# Reshaping a helical minibinder on a YceI-like domain

The binder covered a patch of β-strands and adjoining loops on a lipid/polyisoprenoid-binding YceI-like domain-containing protein from Lewinellaceae. Much of this surface is made of small residues, with glycine, alanine and proline set among polar side chains.

Target sequence: MRTLVFCLSFCLSAAFFSCENEYENVVPTIEDQEISFTVDGQSVSFKALPDAQTGPGAIEYDGDQPSTNRLSVARADATGNTTINITANNLPLAKTDNGLDYVGQTTTPATIVIRSTEMSGSIYCPHVEASDVMTYEGQISFEKIAADGTLKGTFSSGKRRDGNPKLEAGVIDVKLSVTER

Starting binder, 63 residues: MTLEEAKKELKEFVDLIKKGEMTDEKRKEMYQLAKDVKKEADNGDPEAKSLYINVMLWLAFYS

Computed backbone of the complex, before any changes:
């Protein structure tokens, strides 16, 4: 009711802007999607997507075979030289009218892979023999994947056996393709 | 190689990734595509930079 009065005023003064975004239709754009974390006390962010409304990211769901539920998502830094991939299997999900809800627990083991053409001397790998890949065993936590594929959650890694720094305070805010089997 | 040809090659790789048909040989070819596009991206072509990032993203997603 209050909105109708303001919408009349705004429609007269705004070209296109007010009608599309009346409240809750703001969907993360490519540039708004982010995977971020802290490593060795430094904040790192992976936002870059090339040209699509969605980047590489998928949730595969099968209510009859929950052990096959799988998440995979990749993002890059602004140069493209460093990428992160987060995968999780065996996700305990239930389909609802509003997406895929976590059932019981909200945390699943996850594998995090950071690949870089500049890994040598990076903040990720000061203590290990030369490699362009760092693999971390950790976990991802979220309450649901929305019907439009939006996943907002947290992640972290466990301590690495090689003494290189772990990933801390991970935040994920991405849009996934949803595949239901 | 032109950027249009590179976009077509990326689309073919993405189709293979989605079908689960990527091989180690095709992965090496995809890295070569990234290197070829990176040359144009390093010259400052913004479309080439976007394409390079996209190739690297799909390589990361496959792994």
């Amino acid at each position: 009711m209050r909105t109708l009065v303001f919408c009349l005023s705004f429609c007269l003064s705004a070209a296109f802007f007010s009608c599309e975004n009346e409240y809750e239709n703001v969907v993360p754009t490519i540039e708004d999607q982010e995977i971020s974390f802290t490593v060795d006390g430094q904040s790192v962010s992976f936002k870059a997507l090339p040209d699509a409304q969605t980047g590489p990211g998928a949730i595969e769901y099968d209510g009859d075979q929950p052990s096959t539920n799988r998440l995979s998502v990749a993002r890059a830094d602004a140069t493209g030289n460093t990428t992160i991939n987060i995968t999780a299997n065996n996700l305990p999900l239930a389909k609802t009218d509003n997406g895929l809800d976590y059932v019981g627990q909200t945390t699943t083991p996850a594998t995090i892979v950071i690949r870089s053409t500049e890994m040598s001397g990076s903040i990720y790998c000061p203590h290990v023999e030369a490699s362009d890949v760092m693999t971390y065993e950790g976990q991802i936590s979220f309450e649901k994947i929305a019907a439009d594929g939006t996943l907002k959650g947290t992640f972290s890694s466990g301590k690495r056996r090689d003494g290189n720094p772990k990933l801390e305070a991970g935040v994920i805010d991405v849009k996934l393709s949803v595949t239901e089997r | 190689m032109t950027l249009e040809e590179a976009k077509k090659e990326l689309k073919e790789f993405v189709d293979l990734i989605k079908k689960g048909e990527m091989t180690d040989e095709k992965r090496k070819e995809m890295y070569q595509l990234a290197k070829d596009v990176k040359k144009e991206a390093d010259n400052g072509d913004p479309e080439a930079k976007s394409l390079y990032i996209n190739v690297m993203l799909w390589l990361a997603f496959y792994s």

The binder's third helix made most of the starting interface. Its Leu57 lay against target Leu49, Pro50, Pro56 and the strand from Ala74 to Ala76. Binder Trp58 and Phe61 also met target Pro56, with Phe61 extending to Gly57 and Ser72. Binder Ala60 rested on target Thr83, while binder Tyr52 lay on target Gly80 and hydrogen-bonded to Asn81. From the second helix, binder Arg27 came close to the like-charged target Arg115.

All structures and binding effects described here were computational predictions, with no experimental measurement behind them. Each trial applied its swaps to the best design so far, the current lead, and was compared with it.

## Trial 1: S50E/S63N

S50E/S63N was computed to be favorable, and this variant became the current lead. Binder Ser50, in the third helix, had grazed target Pro50, whereas the glutamate kept no steady contact. At the binder's C-terminus, Ser63 had just reached target Asn85, and the longer asparagine brushed both Asn85 and Arg70. An amide is a reasonable neighbor for these polar groups, but such faint contacts did not explain the gain or show which swap produced it.

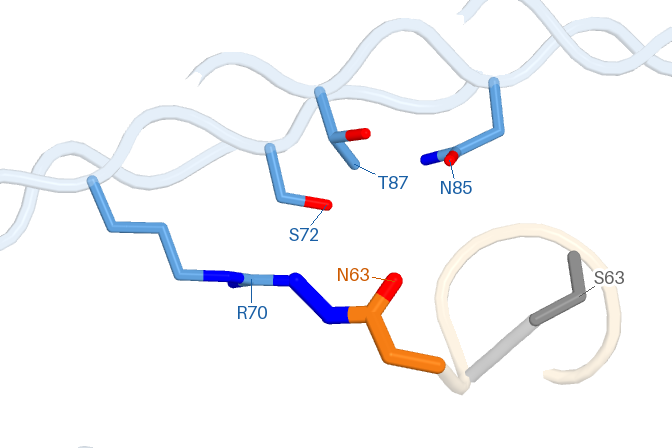
S63N near target Arg70, Ser72, Asn85 and Thr87, with the old binder overlaid on the new pose, the old side chain gray, the new one orange and target residues blue. Throughout, dashed lines are the polar contacts of just the one model drawn; some don't hold up in repeat predictions, and the text doesn't count them.

## Trial 2: L57I/A60F

L57I/A60F was computed to be strongly unfavorable, leaving no reliable binding pose. In the current lead, binder Leu57 covered target Pro56, Ala74, Arg75 and Ala76, and binder Ala60 sat on Thr83. Isoleucine rearranges the volume of leucine, while phenylalanine puts a whole ring where a methyl group had sufficed. Crowding against the target strands was a plausible cause, though neither swap was tested alone.

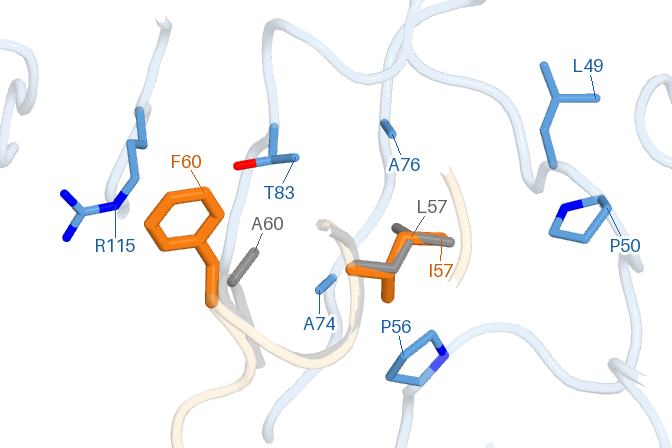
L57I/A60F overlaid on the earlier design's pose, near target Pro56, Ala74, Ala76 and Thr83.

## Trial 3: Y31F/L57Y

For Y31F/L57Y, the computed effect was strongly unfavorable, and the binder could not be placed with confidence. Binder Tyr31, in the second helix, had hydrogen-bonded to target Arg115, which phenylalanine cannot do without the hydroxyl. At binder position 57, a long, rigid tyrosine replaced the leucine lying on target Pro56 and Ala74 to Ala76. That shallow surface may have had no room for the ring, but this trial could not separate crowding from the missing bond.

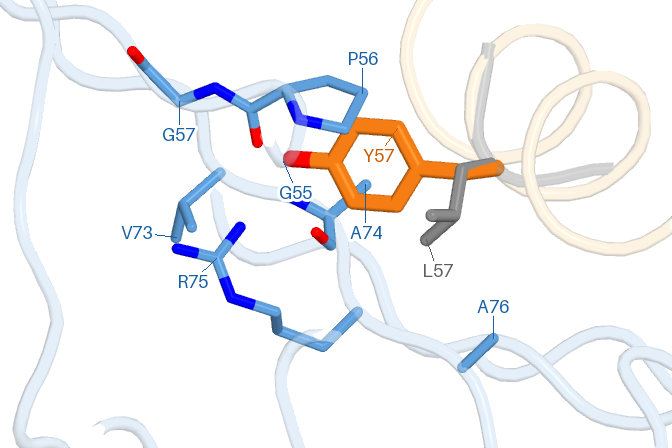
L57Y overlaid on the earlier design's pose, beside target Pro56, Ala74, Arg75 and Ala76.

## Trial 4: K38I/A60K

K38I/A60K was computed to be highly unfavorable, with no dependable pose. Binder Lys38, in the second helix, had lightly touched target Asn81, and isoleucine offers that amide no polar partner. Replacing binder Ala60 put a long, charged side chain at the contact with target Thr83. Lysine there might have been cramped or repelled by nearby target Arg115, although either swap could have caused the loss.

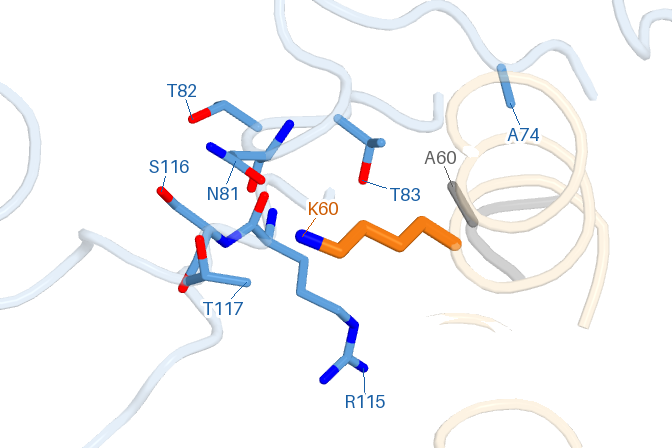
A60K overlaid on the earlier design's pose, near target Ala74, Thr83 and Arg115.

## Trial 5: K11I/I53T

The pair K11I/I53T was computed to be very unfavorable and gave no trustworthy complex. Binder Lys11, in the first helix, had made no lasting contact with the target, whereas binder Ile53, in the third, had packed against target Leu49. Threonine keeps the branching of isoleucine but is shorter and polar, so it probably made a poorer partner for that leucine. An effect of K11I on the binder's own fold remained possible.

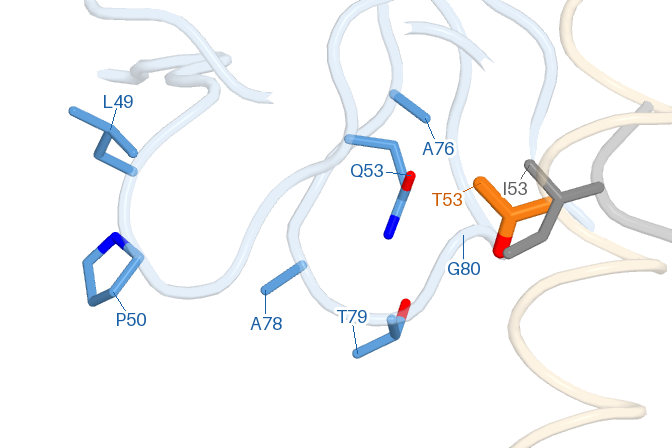
I53T with target Leu49, Pro50, Ala76 and Ala78.

## Trial 6: F61R

On its own, F61R was computed to be unfavorable. Binder Phe61, near the end of the third helix, had spanned target Pro56 and Ser72. Arginine held on to Pro56 but lost Ser72. Aromatic rings pack well against proline, and the flexible, charged replacement seemed to cover this flat patch less effectively.

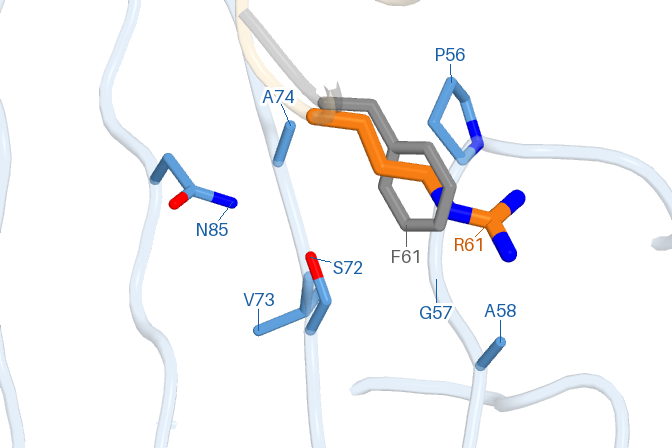
F61R with target Pro56, Gly57 and Ser72.

## Trial 7: E47M/M56L

E47M/M56L was computed to be strongly unfavorable, and no convincing pose emerged. Binder Glu47, early in the third helix, had no steady target contact, while binder Met56 lay on target Gly80. Because glycine has no side chain, a residue packing there meets the backbone itself. Branched leucine may have fitted that surface less well than slender methionine, though the removal of a charge at position 47 could also have mattered.

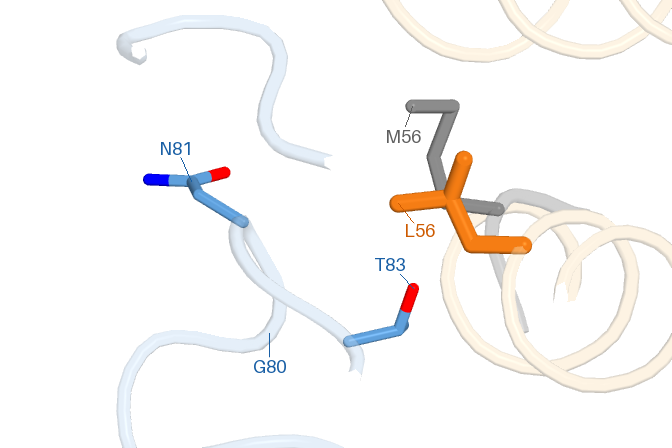
M56L with target Gly80, Asn81 and Thr83.

## Trial 8: K49L/I53S

With K49L/I53S, the computed outcome was very unfavorable, and the binder's placement became uncertain. Binder Lys49, in the third helix, had only skimmed target Ala78. One turn along, serine removed most of the hydrocarbon that binder Ile53 had presented to target Leu49. Together with trial 5, this suggested a need for nonpolar bulk at position 53, although both trials included a second swap.

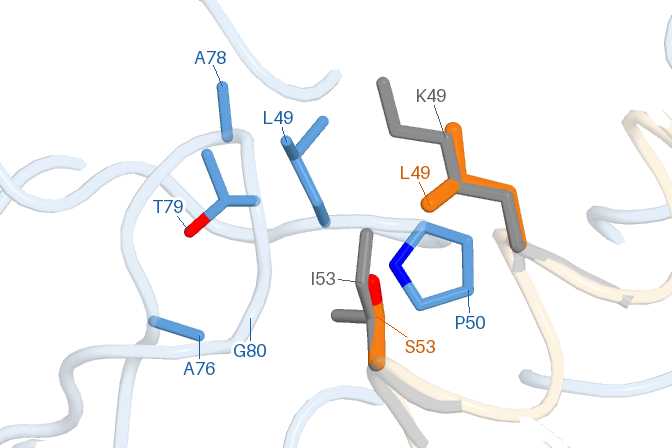
K49L/I53S overlaid on the earlier design's pose, near target Leu49, Ala78 and Thr79.

## Trial 9: M56Y/F61L

M56Y/F61L was computed to be highly unfavorable, without a credible pose. Tyrosine brought a bulky ring to the place where binder Met56 met target Gly80, and leucine removed the ring with which binder Phe61 covered target Pro56 and Ser72. The result was consistent with a need for a slim side chain at 56 and an aromatic one at 61, but the two effects could not be separated.

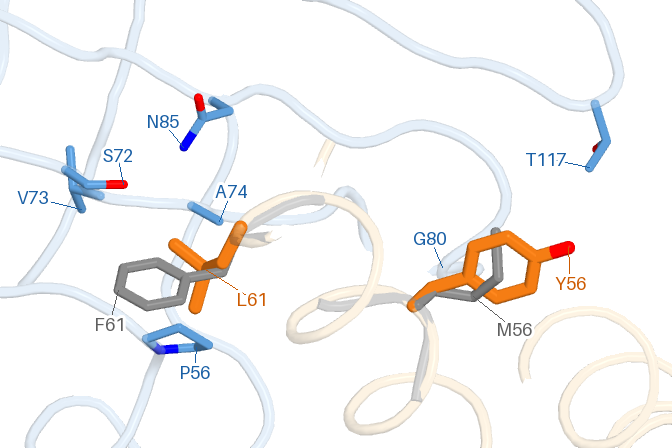
M56Y/F61L overlaid on the earlier design's pose, near target Pro56, Ser72 and Gly80.

## Trial 10: M56Q

The single swap M56Q was computed to be favorable and joined S50E/S63N in the current lead. Binder Gln56 packed on target Gly80 as methionine had, and also hydrogen-bonded to its backbone. Glutamine has a similar reach and no branch near the main chain, but ends in an amide, which probably let it satisfy the exposed loop backbone without crowding it. Elsewhere, binder Asn54 gained packing on target Leu49, while binder Glu50 drew near the like-charged target Asp51.

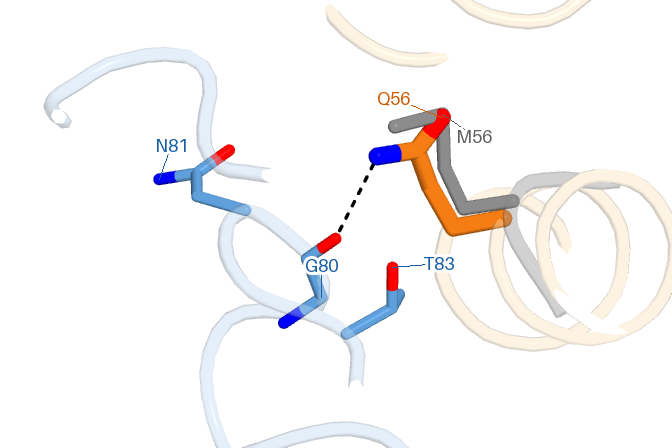
M56Q with target Gly80, Asn81 and Thr83.

## Trial 11: Y52F

Y52F was computed to be roughly neutral, so the current lead kept its tyrosine. Binder Phe52 still lay on target Gly80 but lost the hydrogen bond to Asn81, which bonded to binder Lys38 instead. Binder Leu57 also gained contact with target Pro50, while binder Asn54 left target Leu49. The hydroxyl appeared dispensable, perhaps because the ring stayed in place and the lysine took over its polar role.

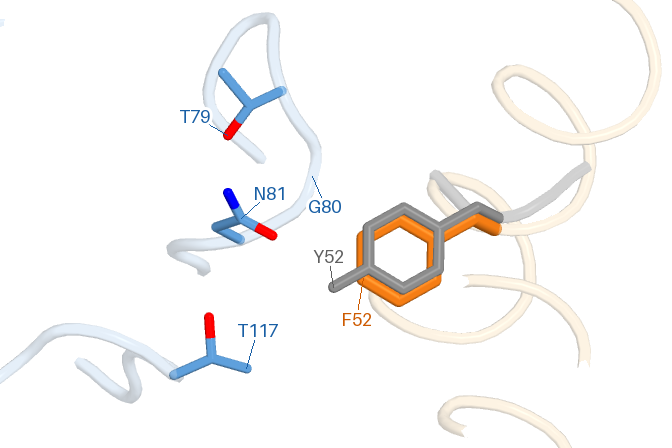
Y52F with target Thr79, Gly80 and Asn81.

## Trial 12: K38I/K49L

K38I/K49L was computed to be strongly unfavorable. Binder Ile38 lost the light contact that lysine had made with target Asn81, and binder Leu49 merely brushed Ala78 and Thr79, as its predecessor had. The hydrogen bond from binder Gln56 to target Gly80 disappeared. One like-charge approach also gave way to another, as binder Glu50 left target Asp51 and binder Arg27 neared target Arg115. Losing the two flanking lysines may have unsettled the binder's fit on the loop, with no new packing in return.

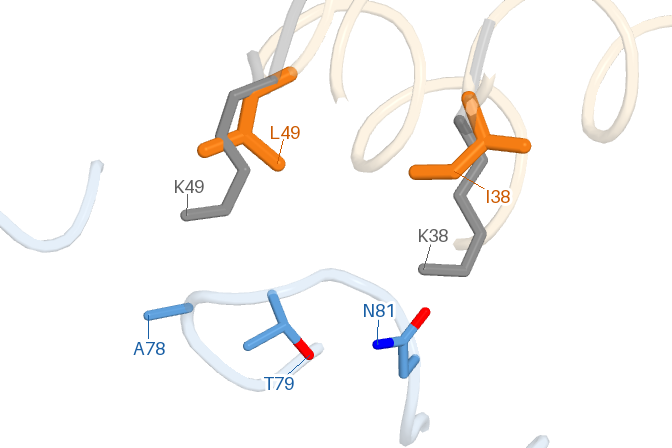
K38I/K49L with target Ala78, Thr79 and Asn81.

## Trial 13: K38P/N63M

The computed effect of K38P/N63M was highly unfavorable. Binder Pro38 made no steady target contact, and Met63 traded the asparagine's faint contacts with target Asn85 and Val113 for an equally faint one with Arg115. Binder Tyr31 lost its hydrogen bond to target Arg115, Gln56 lost its bond to Gly80, and Asn54 came away from Leu49. Proline lacks the backbone NH that a helix needs, so distortion of the second helix could explain such scattered losses, though N63M may have contributed.

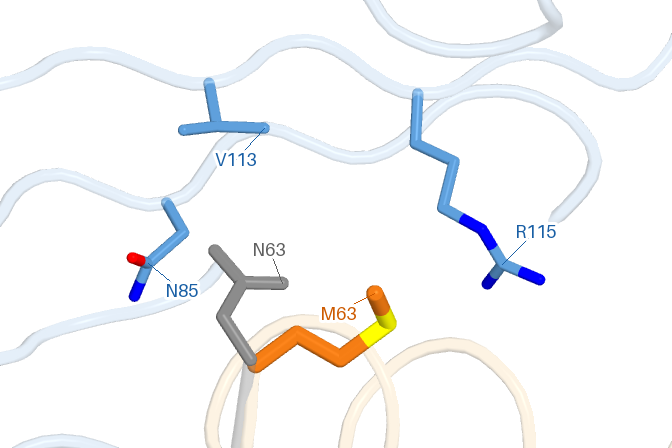
N63M with target Asn85, Val113 and Arg115.

## Trial 14: N54D/A60M

N54D/A60M was computed to be very unfavorable. Binder Asp54 only grazed target Pro50, giving up the asparagine's packing on Leu49. Binder Met60 reached beyond target Thr83 to Val113 and Arg115, but the backbone hydrogen bond from Ala60 to target Asn85 was gone. Binder Tyr62 now packed on Asn85 and made a backbone hydrogen bond to target Arg70.

These added contacts did not rescue the design. Methionine may have displaced the end of the helix, or the new negative charge may have been poorly suited to the region around target Leu49 and Asp51.

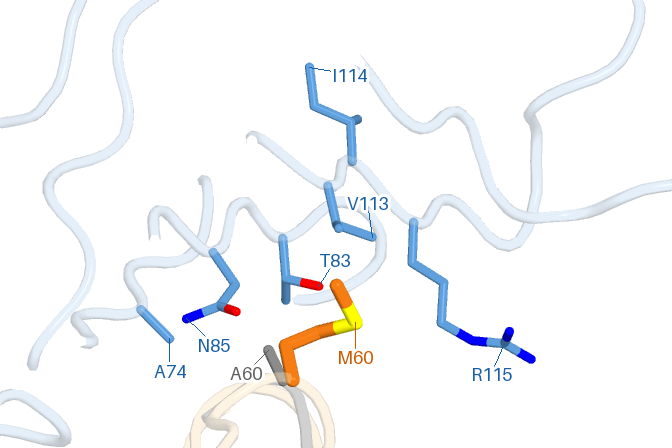
A60M with target Thr83, Asn85, Val113 and Arg115.

## Trial 15: Y31F/L57V

Y31F/L57V was computed to be favorable, and both swaps entered the current lead. Binder Phe31 kept the packing on target Arg115 without the tyrosine's hydrogen bond. Binder Val57 retained target Pro56, Arg75 and Ala76, gave up Leu49 and picked up Ala74. The gain came even though binder Arg27 moved close to target Arg115.

The smaller valine may have let the helix sit more snugly on the strand, although neither swap was isolated. Since Y31F was tolerated here, Tyr57 became the likelier cause of the loss in trial 3, with the caveat that the earlier design lacked Gln56.

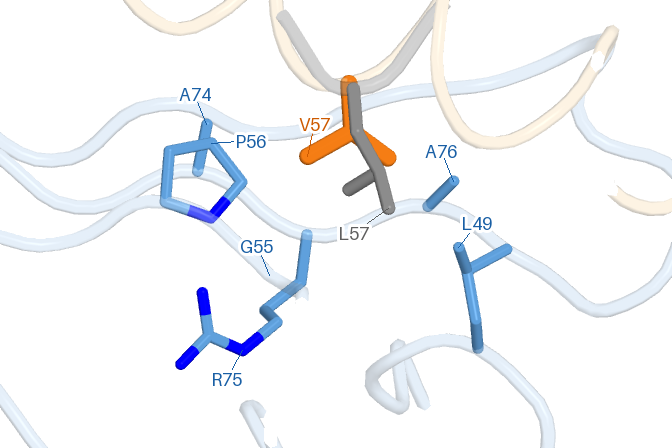
L57V with target Leu49, Pro56, Ala74, Arg75 and Ala76.

## Trial 16: R27E/E50D

R27E/E50D was computed to make little difference and was not carried forward. Binder Glu27 removed the like-charge approach to target Arg115 but formed no steady contact of its own. Binder Asp50 packed on target Pro50, whereas the glutamate had just touched Asp51. Both positions may have been too peripheral to matter much, or their effects may have cancelled.

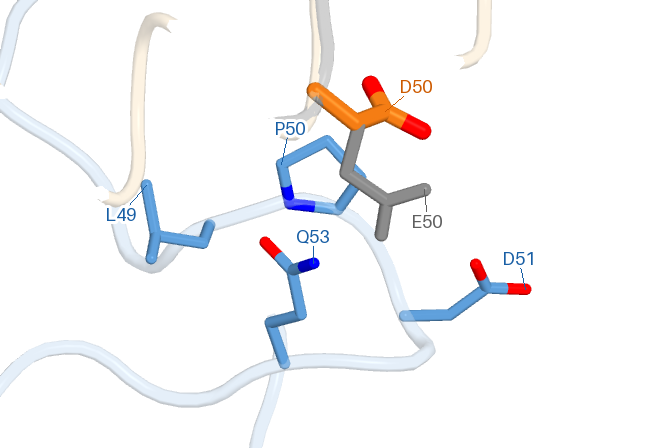
E50D with target Leu49, Pro50, Asp51 and Gln53.

## The final design

The best design overall came from trial 15 and carried Y31F/S50E/M56Q/L57V/S63N. Together, these swaps were computed to be strongly favorable relative to the start, and the interface was predicted with confidence.

Final binder: MTLEEAKKELKEFVDLIKKGEMTDEKRKEMFQLAKDVKKEADNGDPEAKELYINVQVWLAFYN

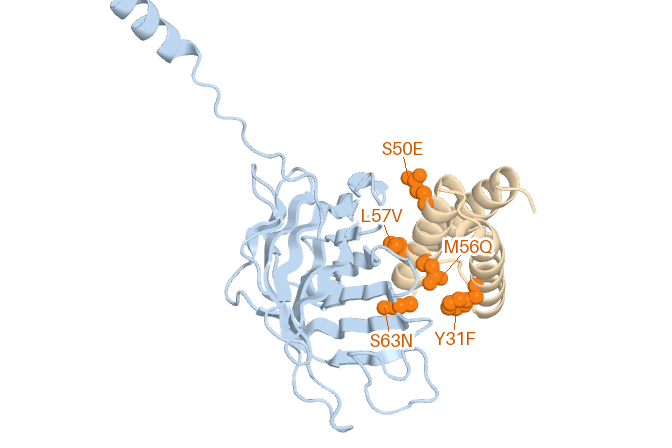
The whole final complex, with the target pale blue, the binder pale orange and the side chains that differ from the start as orange spheres.

## What this target wants from a binder

The predictions favored a third helix lying close against the target strands, with compact Val57 on target Pro56 and Ala74 to Ala76, and small Ala60 on Thr83. Beside them, binder Trp58, which was never varied, and Phe61 set aromatic rings against target Pro56. At the target's Gly80 and Asn81 loop, the best-isolated gain came from binder Gln56, a slim side chain able to hydrogen-bond to the backbone. Binder position 52 accepted either tyrosine or phenylalanine, and Lys38 supplied a polar partner for Asn81. Toward the edge, binder Phe31 packed on target Arg115 and Asn63 on Asn85, while the changes tried at 27 and 50 together had little effect.

The predictions argued directly against arginine at binder position 61. On the weaker evidence of paired swaps, they also disfavored larger residues at 60, tyrosine or possibly isoleucine at 57, leucine or tyrosine at 56, small polar residues at 53, aspartate at 54, and nonpolar replacements for Lys38 and Lys49. Overall, they favored a close fit and a well-placed polar group over added bulk.